Nanobody mutations against a putative pterin-4-alpha-carbinolamine dehydratase

The target, a putative pterin-4-alpha-carbinolamine dehydratase: MTDLSQKHCVPCEGGDPPLTEEEEDGLIKKVNGWFLLRDGEHKIRKVFKLKSFKEAMRLVNSIATIAEKEGHHPDIYIFYNKVQIELFTHAVGGLSENDFIMASKIDLI

The starting nanobody, numbered sequentially along the chain: QVQLVESGGGLVQPGGSLRLSCAASGFSLDDKAMYWVRQAPGKGPEWLSHMGAITGTTKYTDSVKGRFTISRDNAKNTLYLQMNSLKPDDTAVYYCVAVDLVDPSLDYWGQGTQVTVSS

The two are predicted to dock like this:
């Protein structure tokens, strides 16, 4: 069983296909508390509720640094003490393994 | 300056229990992700358990899941590993590790505590 948090994101080429639904179903089991959304371009989402705005920003800044290091960036939504993270890959028009690698790294913060 | 000091190791019979402690100084435990890592003779390090600083997520490798529990006491700035149902294969030096998931050059390791499980 491959530990996704030990992997690194690789650039996706335009025109590469997104993951199949079978691949998505396999990978979602390797991350914690992420929801698969398939009502359009496929993405994964997790919502964190923190004790304070300060703690929400600690999480956001940690995610930002990991994202810069990996070259793969989530959509980040901040609602006071709640942080919603969405991951998908524009270049493929859906989900790639990079999205799940990032989710697994975010789970370890 | 940062220090991690493990204690609580020793000789224990198979099926027994031990609680390891890791006293931290120079930083607050709730500011860093913490791991327990063990190294048995002739083997590479095994990263057993994780506690996220912010997410509160705990994670265990399959070999210890259900037997070991990571916890912390912020008032004492101390991390714990409760080890139950110990097996001879658990014999190793146990380290606590403070990991900066953003910059791994900032990882700090304790000196380790020996656990020996034998009849």
């Amino acid at each position: 069983m491959t530990d996704l948090s030990q992997k690194h994101c690789v650039p996706c080429e335009g025109g590469d296909p997104p993951l199949t639904e079978e691949e998505e179903d396999g990978l979602i089991k390797k991350v914690n508390g992420w929801f698969l959304l398939r009502d359009g371009e496929h993405k994964i989402r997790k919502v964190f509720k923190l004790k304070s705005f300060k703690e929400a920003m600690r999480l956001v800044n940690s995610i930002a640094t990991i994202a810069e290091k990996e070259g793969h960036h989530p959509d980040i939504y901040i609602f006071y003490n709640k942080v919603q993270i969405e991951l998908f890959t524009h270049a493929v028009g859906g989900l790639s393994e990079n999205d799940f690698i990032m989710a697994s790294k975010i789970d370890l913060i | 300056q940062v220090q991690l000091v493990e204690s609580g190791g020793g000789l224990v019979q198979p099926g027994g229990s031990l609680r390891l402690s890791c006293a931290a100084s120079g930083f607050s435990l709730d500011d860093k992700a913490m791991y327990w890592v063990r190294q048995a003779p002739g083997k590479g390090p095994e990263w057993l358990s994780h506690m996220g600083a912010i997410t509160g997520t705990t994670k265990y490798t399959d070999s210890v899941k259900g037997r070991f529990t990571i916890s912390r006491d912020n008032a004492k700035n101390t991390l714990y590993l409760q080890m139950n149902s110990l097996k001879p294969d658990d014999t190793a030096v146990y380290y606590c590790v403070a990991v900066d998931l953003v910059d791994p050059s900032l990882d700090y390791w304790g000196q380790g505590t020996q656990v020996t499980v034998s009849s």

All structures and binding outcomes described here came from computational prediction, and none was measured.

Round 1. Changing alanine 33 to phenylalanine in the nanobody's CDR1 was predicted to diminish binding. Neither the starting design nor the mutant could be placed reliably on the target, so there were no contacts to compare. An aromatic ring needs far more room than a methyl group, and crowding was one possible cause. The starting design remained the incumbent.

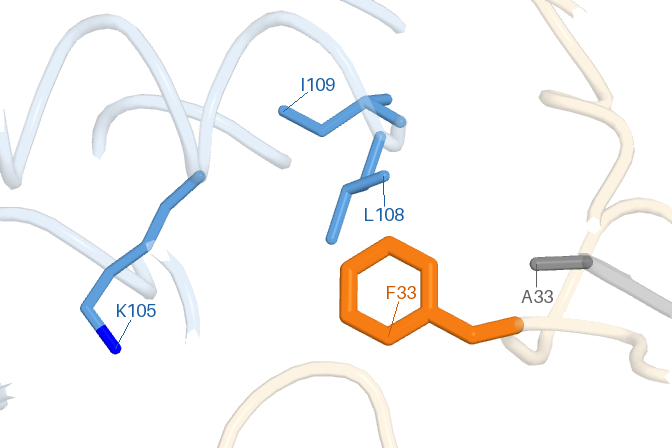
Alanine 33 to phenylalanine, with the old side chain in gray, the new one in orange and target residues Lys105, Leu108 and Ile109 in blue. Throughout, dashed lines are the polar contacts of just the one model drawn; only those that persist from model to model count as bonds in the text.

Round 2. Threonine 55 to aspartate, in CDR2, was disfavored by the calculation and dropped. The docking was uncertain with either residue. Aspartate replaced a small, partly nonpolar side chain with a charge that is costly to remove from water, which would be a liability if this position had to face a hydrophobic surface.

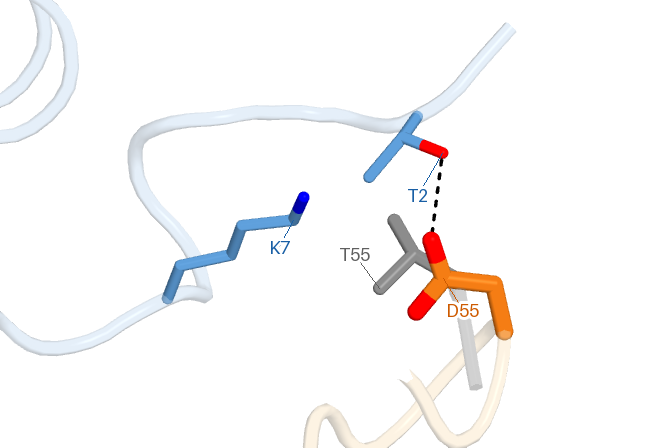
Threonine 55 to aspartate, with the old binder superposed on the new pose and target Thr2 and Lys7 drawn.

Round 3. Aspartate 31 to glutamate, in CDR1, left predicted binding about where it was. The mutation kept the negative charge and extended its reach by one methylene, but the complex remained poorly defined. The incumbent kept Asp31.

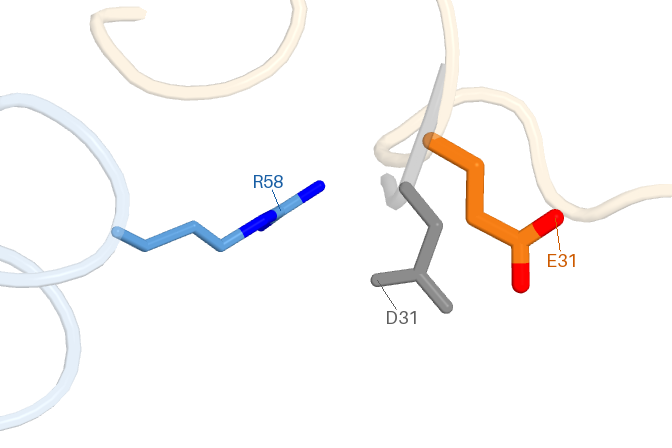
Aspartate 31 to glutamate, shown with target Arg58.

Round 4. Next door in CDR1, aspartate 30 to tyrosine was computed to be roughly neutral and was not adopted. Trading a small acid for a large aromatic residue is a substantial chemical change, yet neither version settled into a dependable binding mode. The position seemed tolerant, at least in this background.

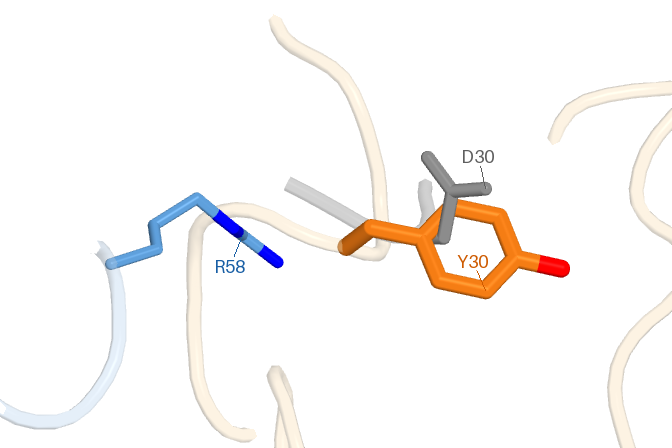
Aspartate 30 to tyrosine, shown with target Arg58.

Round 5. With glycine 52 changed to aspartate in CDR2, the nanobody was expected to be a weaker binder, and the glycine stayed. No trustworthy contacts were available to explain this. Glycine fits tight spaces and allows backbone angles that other residues resist, and either property could have mattered here.

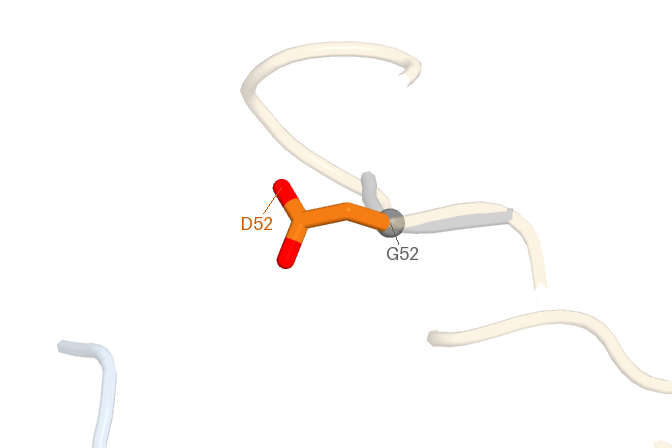
Glycine 52 to aspartate, with the old binder superposed on the new pose and no target residue near enough to draw.

Round 6. Aspartate 31 to serine, in CDR1, made no appreciable difference to predicted binding and was set aside. The nanobody's placement was still unresolved. Since lengthening the acid and removing it gave much the same result, the charge at 31 apparently counted for little at this stage.

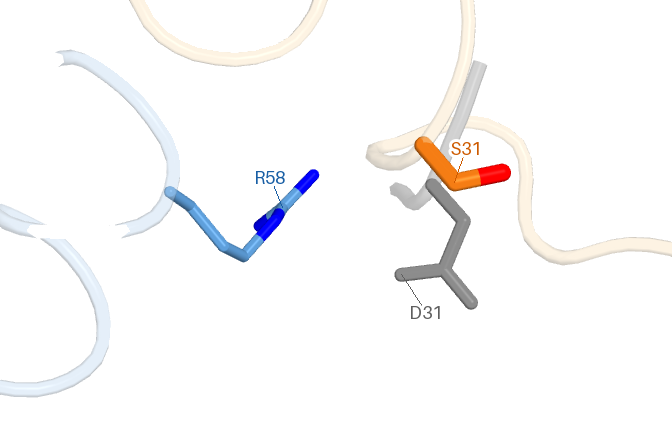
Aspartate 31 to serine, shown with target Arg58.

Round 7. The CDR2 mutation isoleucine 54 to valine was computed to be unfavorable, so Ile54 was retained. Valine is branched and hydrophobic like isoleucine but has one carbon fewer. A penalty for so modest a trim suggested that the extra nonpolar reach was useful, although neither model was secure enough to show where.

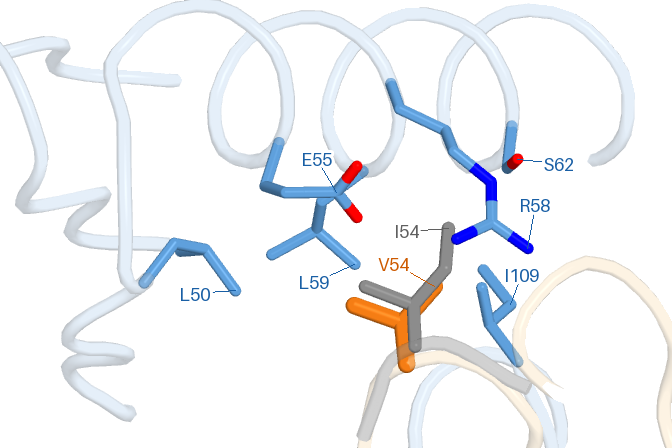
Isoleucine 54 to valine, shown with target Leu50, Glu55, Arg58, Leu59, Ser62 and Ile109.

Round 8. Threonine 57 to isoleucine, also in CDR2, was neither favored nor disfavored by the calculation. It exchanged a hydroxyl for more hydrocarbon without producing a well-defined complex. Added hydrophobicity at this position brought no evident benefit, and the threonine was kept.

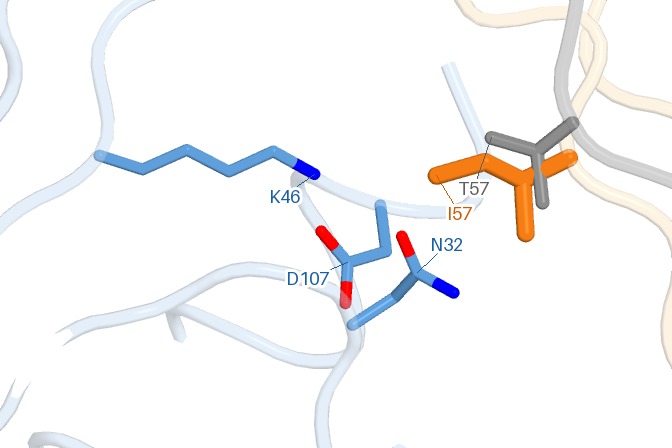
Threonine 57 to isoleucine, shown with target Asn32, Lys46 and Asp107.

Round 9. In CDR3, valine 102 to threonine was expected to bind about as well as the incumbent. The two residues have nearly the same shape, with a hydroxyl standing in for one methyl. With both designs docked uncertainly, this said little about what the target preferred there, and Val102 stayed.

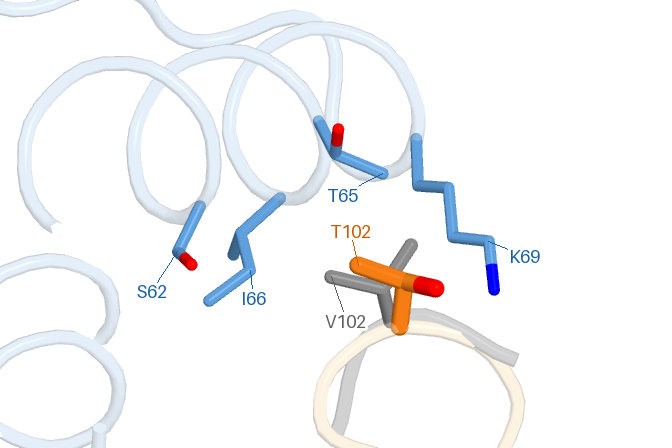
Valine 102 to threonine, shown with target Ser62, Thr65, Ile66 and Lys69.

Round 10. Aspartate 30 to asparagine, in CDR1, had essentially no predicted effect. The amide preserved the size of the side chain while removing its charge, and the binding mode stayed ambiguous. As with tyrosine, nothing indicated that this position needed an acid. The starting design was still the incumbent.

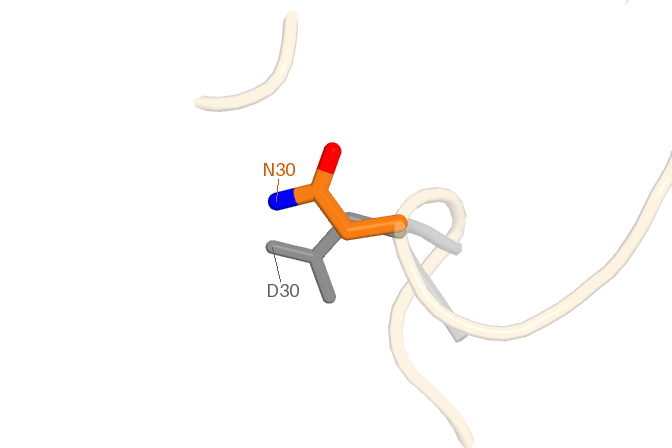
Aspartate 30 to asparagine, with no target residue close enough to be shown.

Round 11. Threonine 55 to isoleucine, in CDR2, was predicted to boost binding, and the mutant became the incumbent. Where the threonine design had no reliable placement, this one docked in a defined way. Ile55 lay against the target's Phe48, Leu59 and Ile109, which come from a strand, a helix and the end of the chain to form a hydrophobic patch. Its backbone also made a hydrogen bond to the backbone of target Ile109. The likely explanation was that isoleucine buried nonpolar surface there and held the loop where the main chains could pair. That would also fit the poor showing of aspartate at this position.

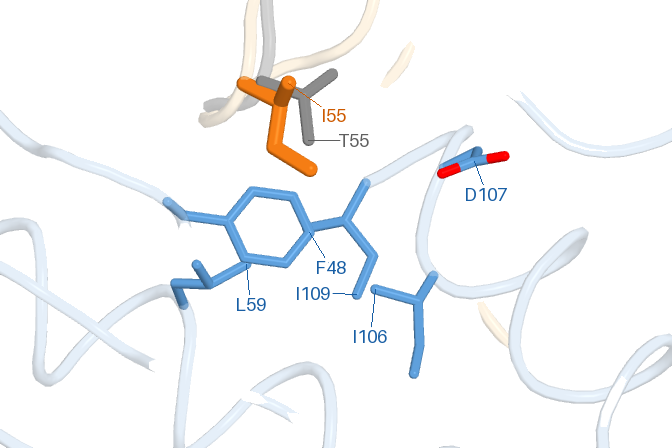
Threonine 55 to isoleucine, shown with target Phe48, Leu59, Ile106, Asp107 and Ile109.

Round 12. On the new incumbent, glycine 52 to alanine in CDR2 was predicted to diminish binding sharply and was rejected. Gly52 had only grazed target Leu108 and Ile109, yet adding a single methyl group cost the model its defined pose. Aspartate had also been unfavorable here, so the trouble was probably having any side chain at all. Glycine may have let the loop approach the target's tail closely, or adopt the conformation that presented Ile55.

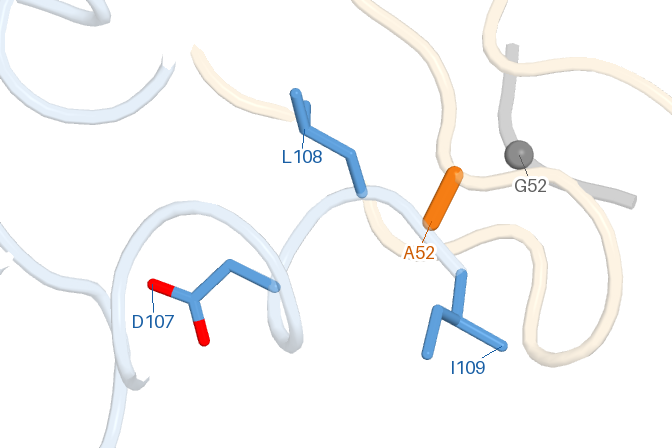
Glycine 52 to alanine, shown with target Asp107, Leu108 and Ile109.

Round 13. The calculation strongly disfavored alanine 53 to isoleucine, at the next position in CDR2. Ala53 had made only marginal contact with target Ile109, and the isoleucine mutant could no longer be docked with confidence. A bulky, beta-branched residue may have crowded the loop or altered its shape, so the hydrophobicity that suited position 55 did not transfer two residues back. Ala53 was kept.

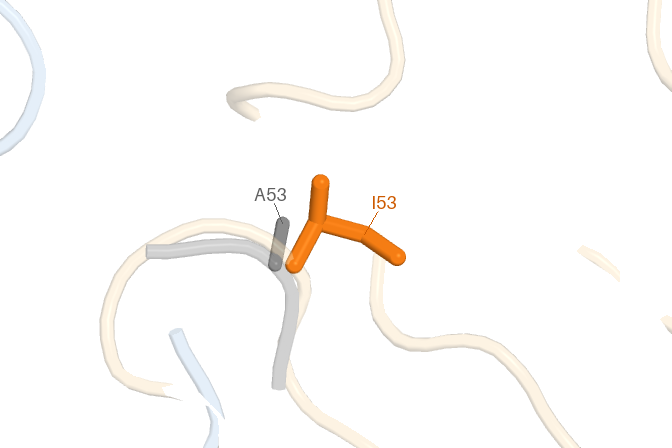
Alanine 53 to isoleucine, with no target residue within drawing range.

Round 14. Isoleucine 54 to asparagine, in CDR2, was expected to give a much weaker binder and was discarded. In the incumbent, Ile54 rested on target Arg58, Leu59 and Ile109, sharing the last two with its neighbor Ile55. With asparagine, no convincing complex formed. A polar amide is a poor partner for those aliphatic surfaces, and since the shorter valine had also lost ground, the site appeared to need both the size and the nonpolar character of isoleucine.

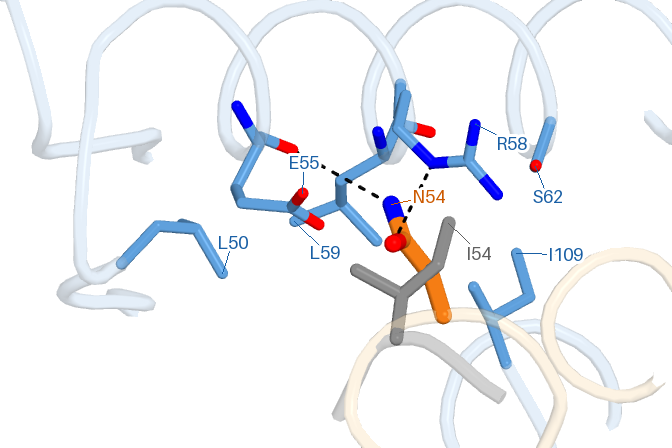
Isoleucine 54 to asparagine, shown with target Leu50, Glu55, Arg58, Leu59, Ser62 and Ile109.

Round 15. Lysine 59 to tryptophan, at the far end of CDR2, was computed to be unfavorable. The nanobody's Lys59 had lain against target Leu108, presumably through its long aliphatic stem, whereas the tryptophan contacted target Met1. Elsewhere, the nanobody's Tyr35 also picked up Met1, and its Leu101 traded target Ser62 for Ile109. The target's first residue is likely to be mobile, so contacts with it may have been poor compensation for leaving Leu108. The incumbent kept its lysine.

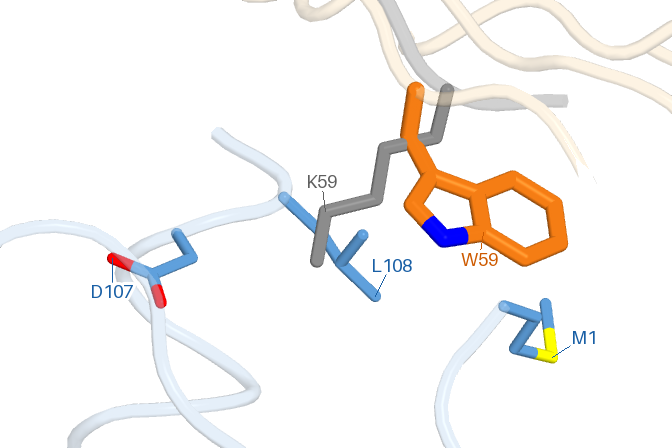
Lysine 59 to tryptophan, shown with target Met1, Asp107 and Leu108.

Round 16. Alanine 33 to serine, in CDR1, came out about level with the incumbent in predicted binding and was not carried forward. Ala33 had no persistent contact with the target, while the serine formed a hydrogen bond to the backbone of target Leu108. Such a bond replaces ones that both partners could make with water, which may be why it brought no net gain. Taken with the phenylalanine result, this suggested that position 33 accepted small residues more readily than large ones.

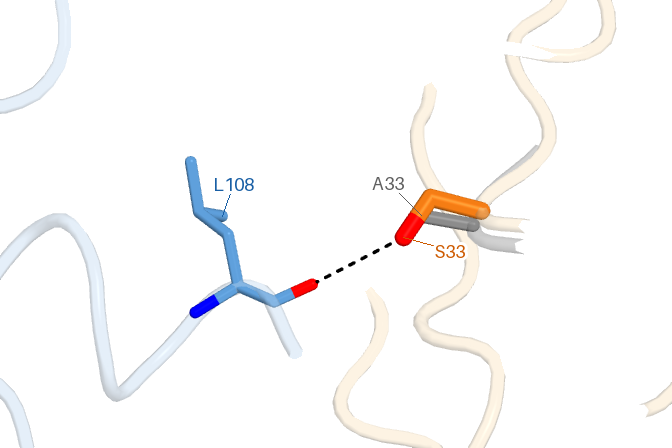
Alanine 33 to serine, shown with target Leu108.

Round 17. Tyrosine 35 to aspartate, at the end of CDR1, was strongly favored by the calculation, and this mutant took over as the incumbent. Neither the tyrosine nor the aspartate touched the target consistently. The change in contacts appeared in CDR3, where the nanobody's Leu101 left target Ser62 and settled against Leu108 and Ile109. Removing the large ring may have made room for that leucine to meet the target's hydrophobic tail. This was only a partial explanation, because Leu101 had also reached Ile109 in the unfavorable Trp59 mutant, though without gaining Leu108. The contacts did not show whether the new negative charge mattered.

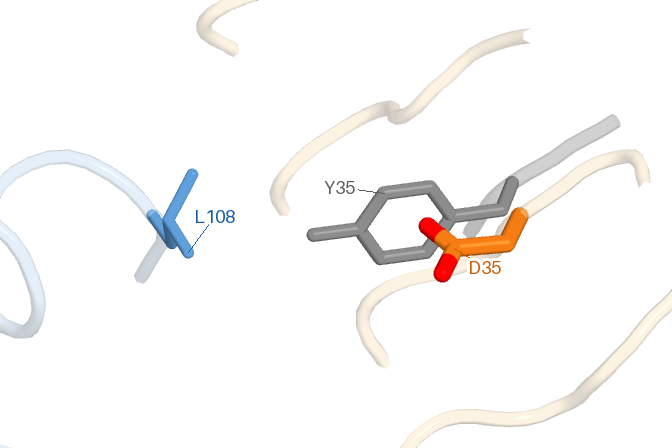
Tyrosine 35 to aspartate, shown with target Leu108.

Round 18. Leucine 101 to glutamine, in CDR3, was expected to yield a weaker binder, and the leucine was retained. Leu101 had been seated against target Leu108 and Ile109, whereas glutamine only brushed Ser62, Ile66 and Ile109. Its polar tip probably could not replace leucine's branched hydrocarbon against the tail, consistent with that packing having contributed to the gain from Asp35.

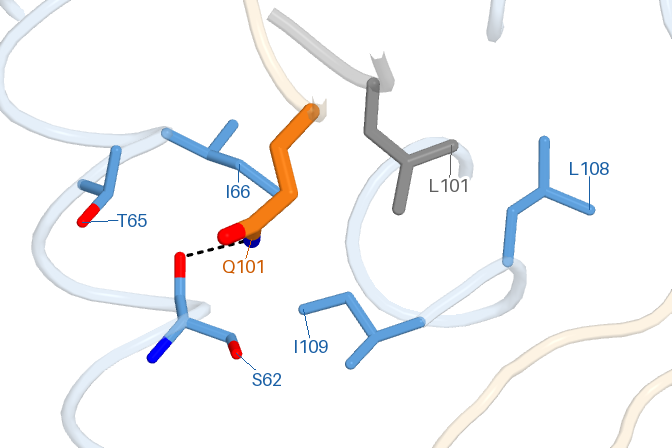
Leucine 101 to glutamine, shown with target Ser62, Thr65, Ile66, Leu108 and Ile109.

The best design overall carried two mutations, threonine 55 to isoleucine and tyrosine 35 to aspartate. It was expected to be a much stronger binder than the starting nanobody, although its modelled interface was of only moderate confidence.

Its sequence: QVQLVESGGGLVQPGGSLRLSCAASGFSLDDKAMDWVRQAPGKGPEWLSHMGAIIGTTKYTDSVKGRFTISRDNAKNTLYLQMNSLKPDDTAVYYCVAVDLVDPSLDYWGQGTQVTVSS

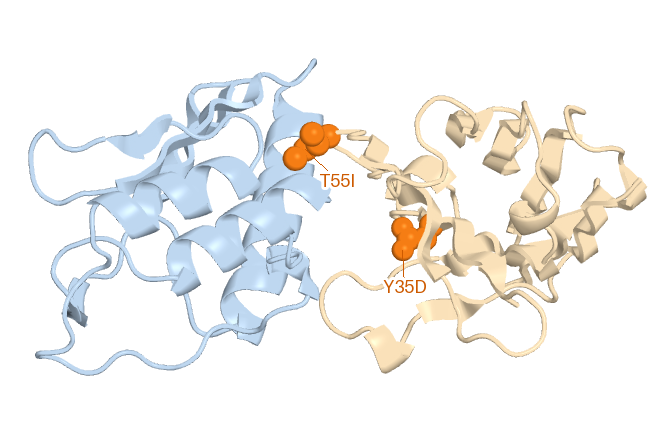
The final complex, with the target in pale blue, the nanobody in pale orange and the side chains that differ from the start as orange spheres.

For this target, the predictions favored a hydrophobic grip on the terminal Leu108 and Ile109 and on the adjoining Phe48 and Leu59. The nanobody's Ile54 and Ile55 in CDR2 and Leu101 in CDR3 appeared to carry that grip, and each position did best with a large, branched aliphatic side chain. The calculation also preferred glycine at 52, alanine at 53, a small residue at 33 and aspartate over tyrosine at 35, all plausibly because they left room for a close fit.

Around this core, the nanobody's His50 and Lys59 lay against target Leu108, and its His50, Ile55 and Thr57 hydrogen-bonded to the target backbone at Leu108, Ile109 and Asp107, respectively. At the edges, target Arg58 formed a salt bridge with the nanobody's Asp31 and a hydrogen bond with the backbone of its Asp30, while Val102 in CDR3 rested on the helical target residues Thr65, Ile66 and Lys69. Mutations at 30, 31, 57 and 102 had been roughly neutral, but they were tried only before a defined pose emerged, so their tolerance in the final complex remained unknown.

The predictions argued against polar or charged residues at nanobody positions 54, 55 and 101, shortening the side chain at 54, adding one at 52, and introducing bulk at 33, 53 or 59.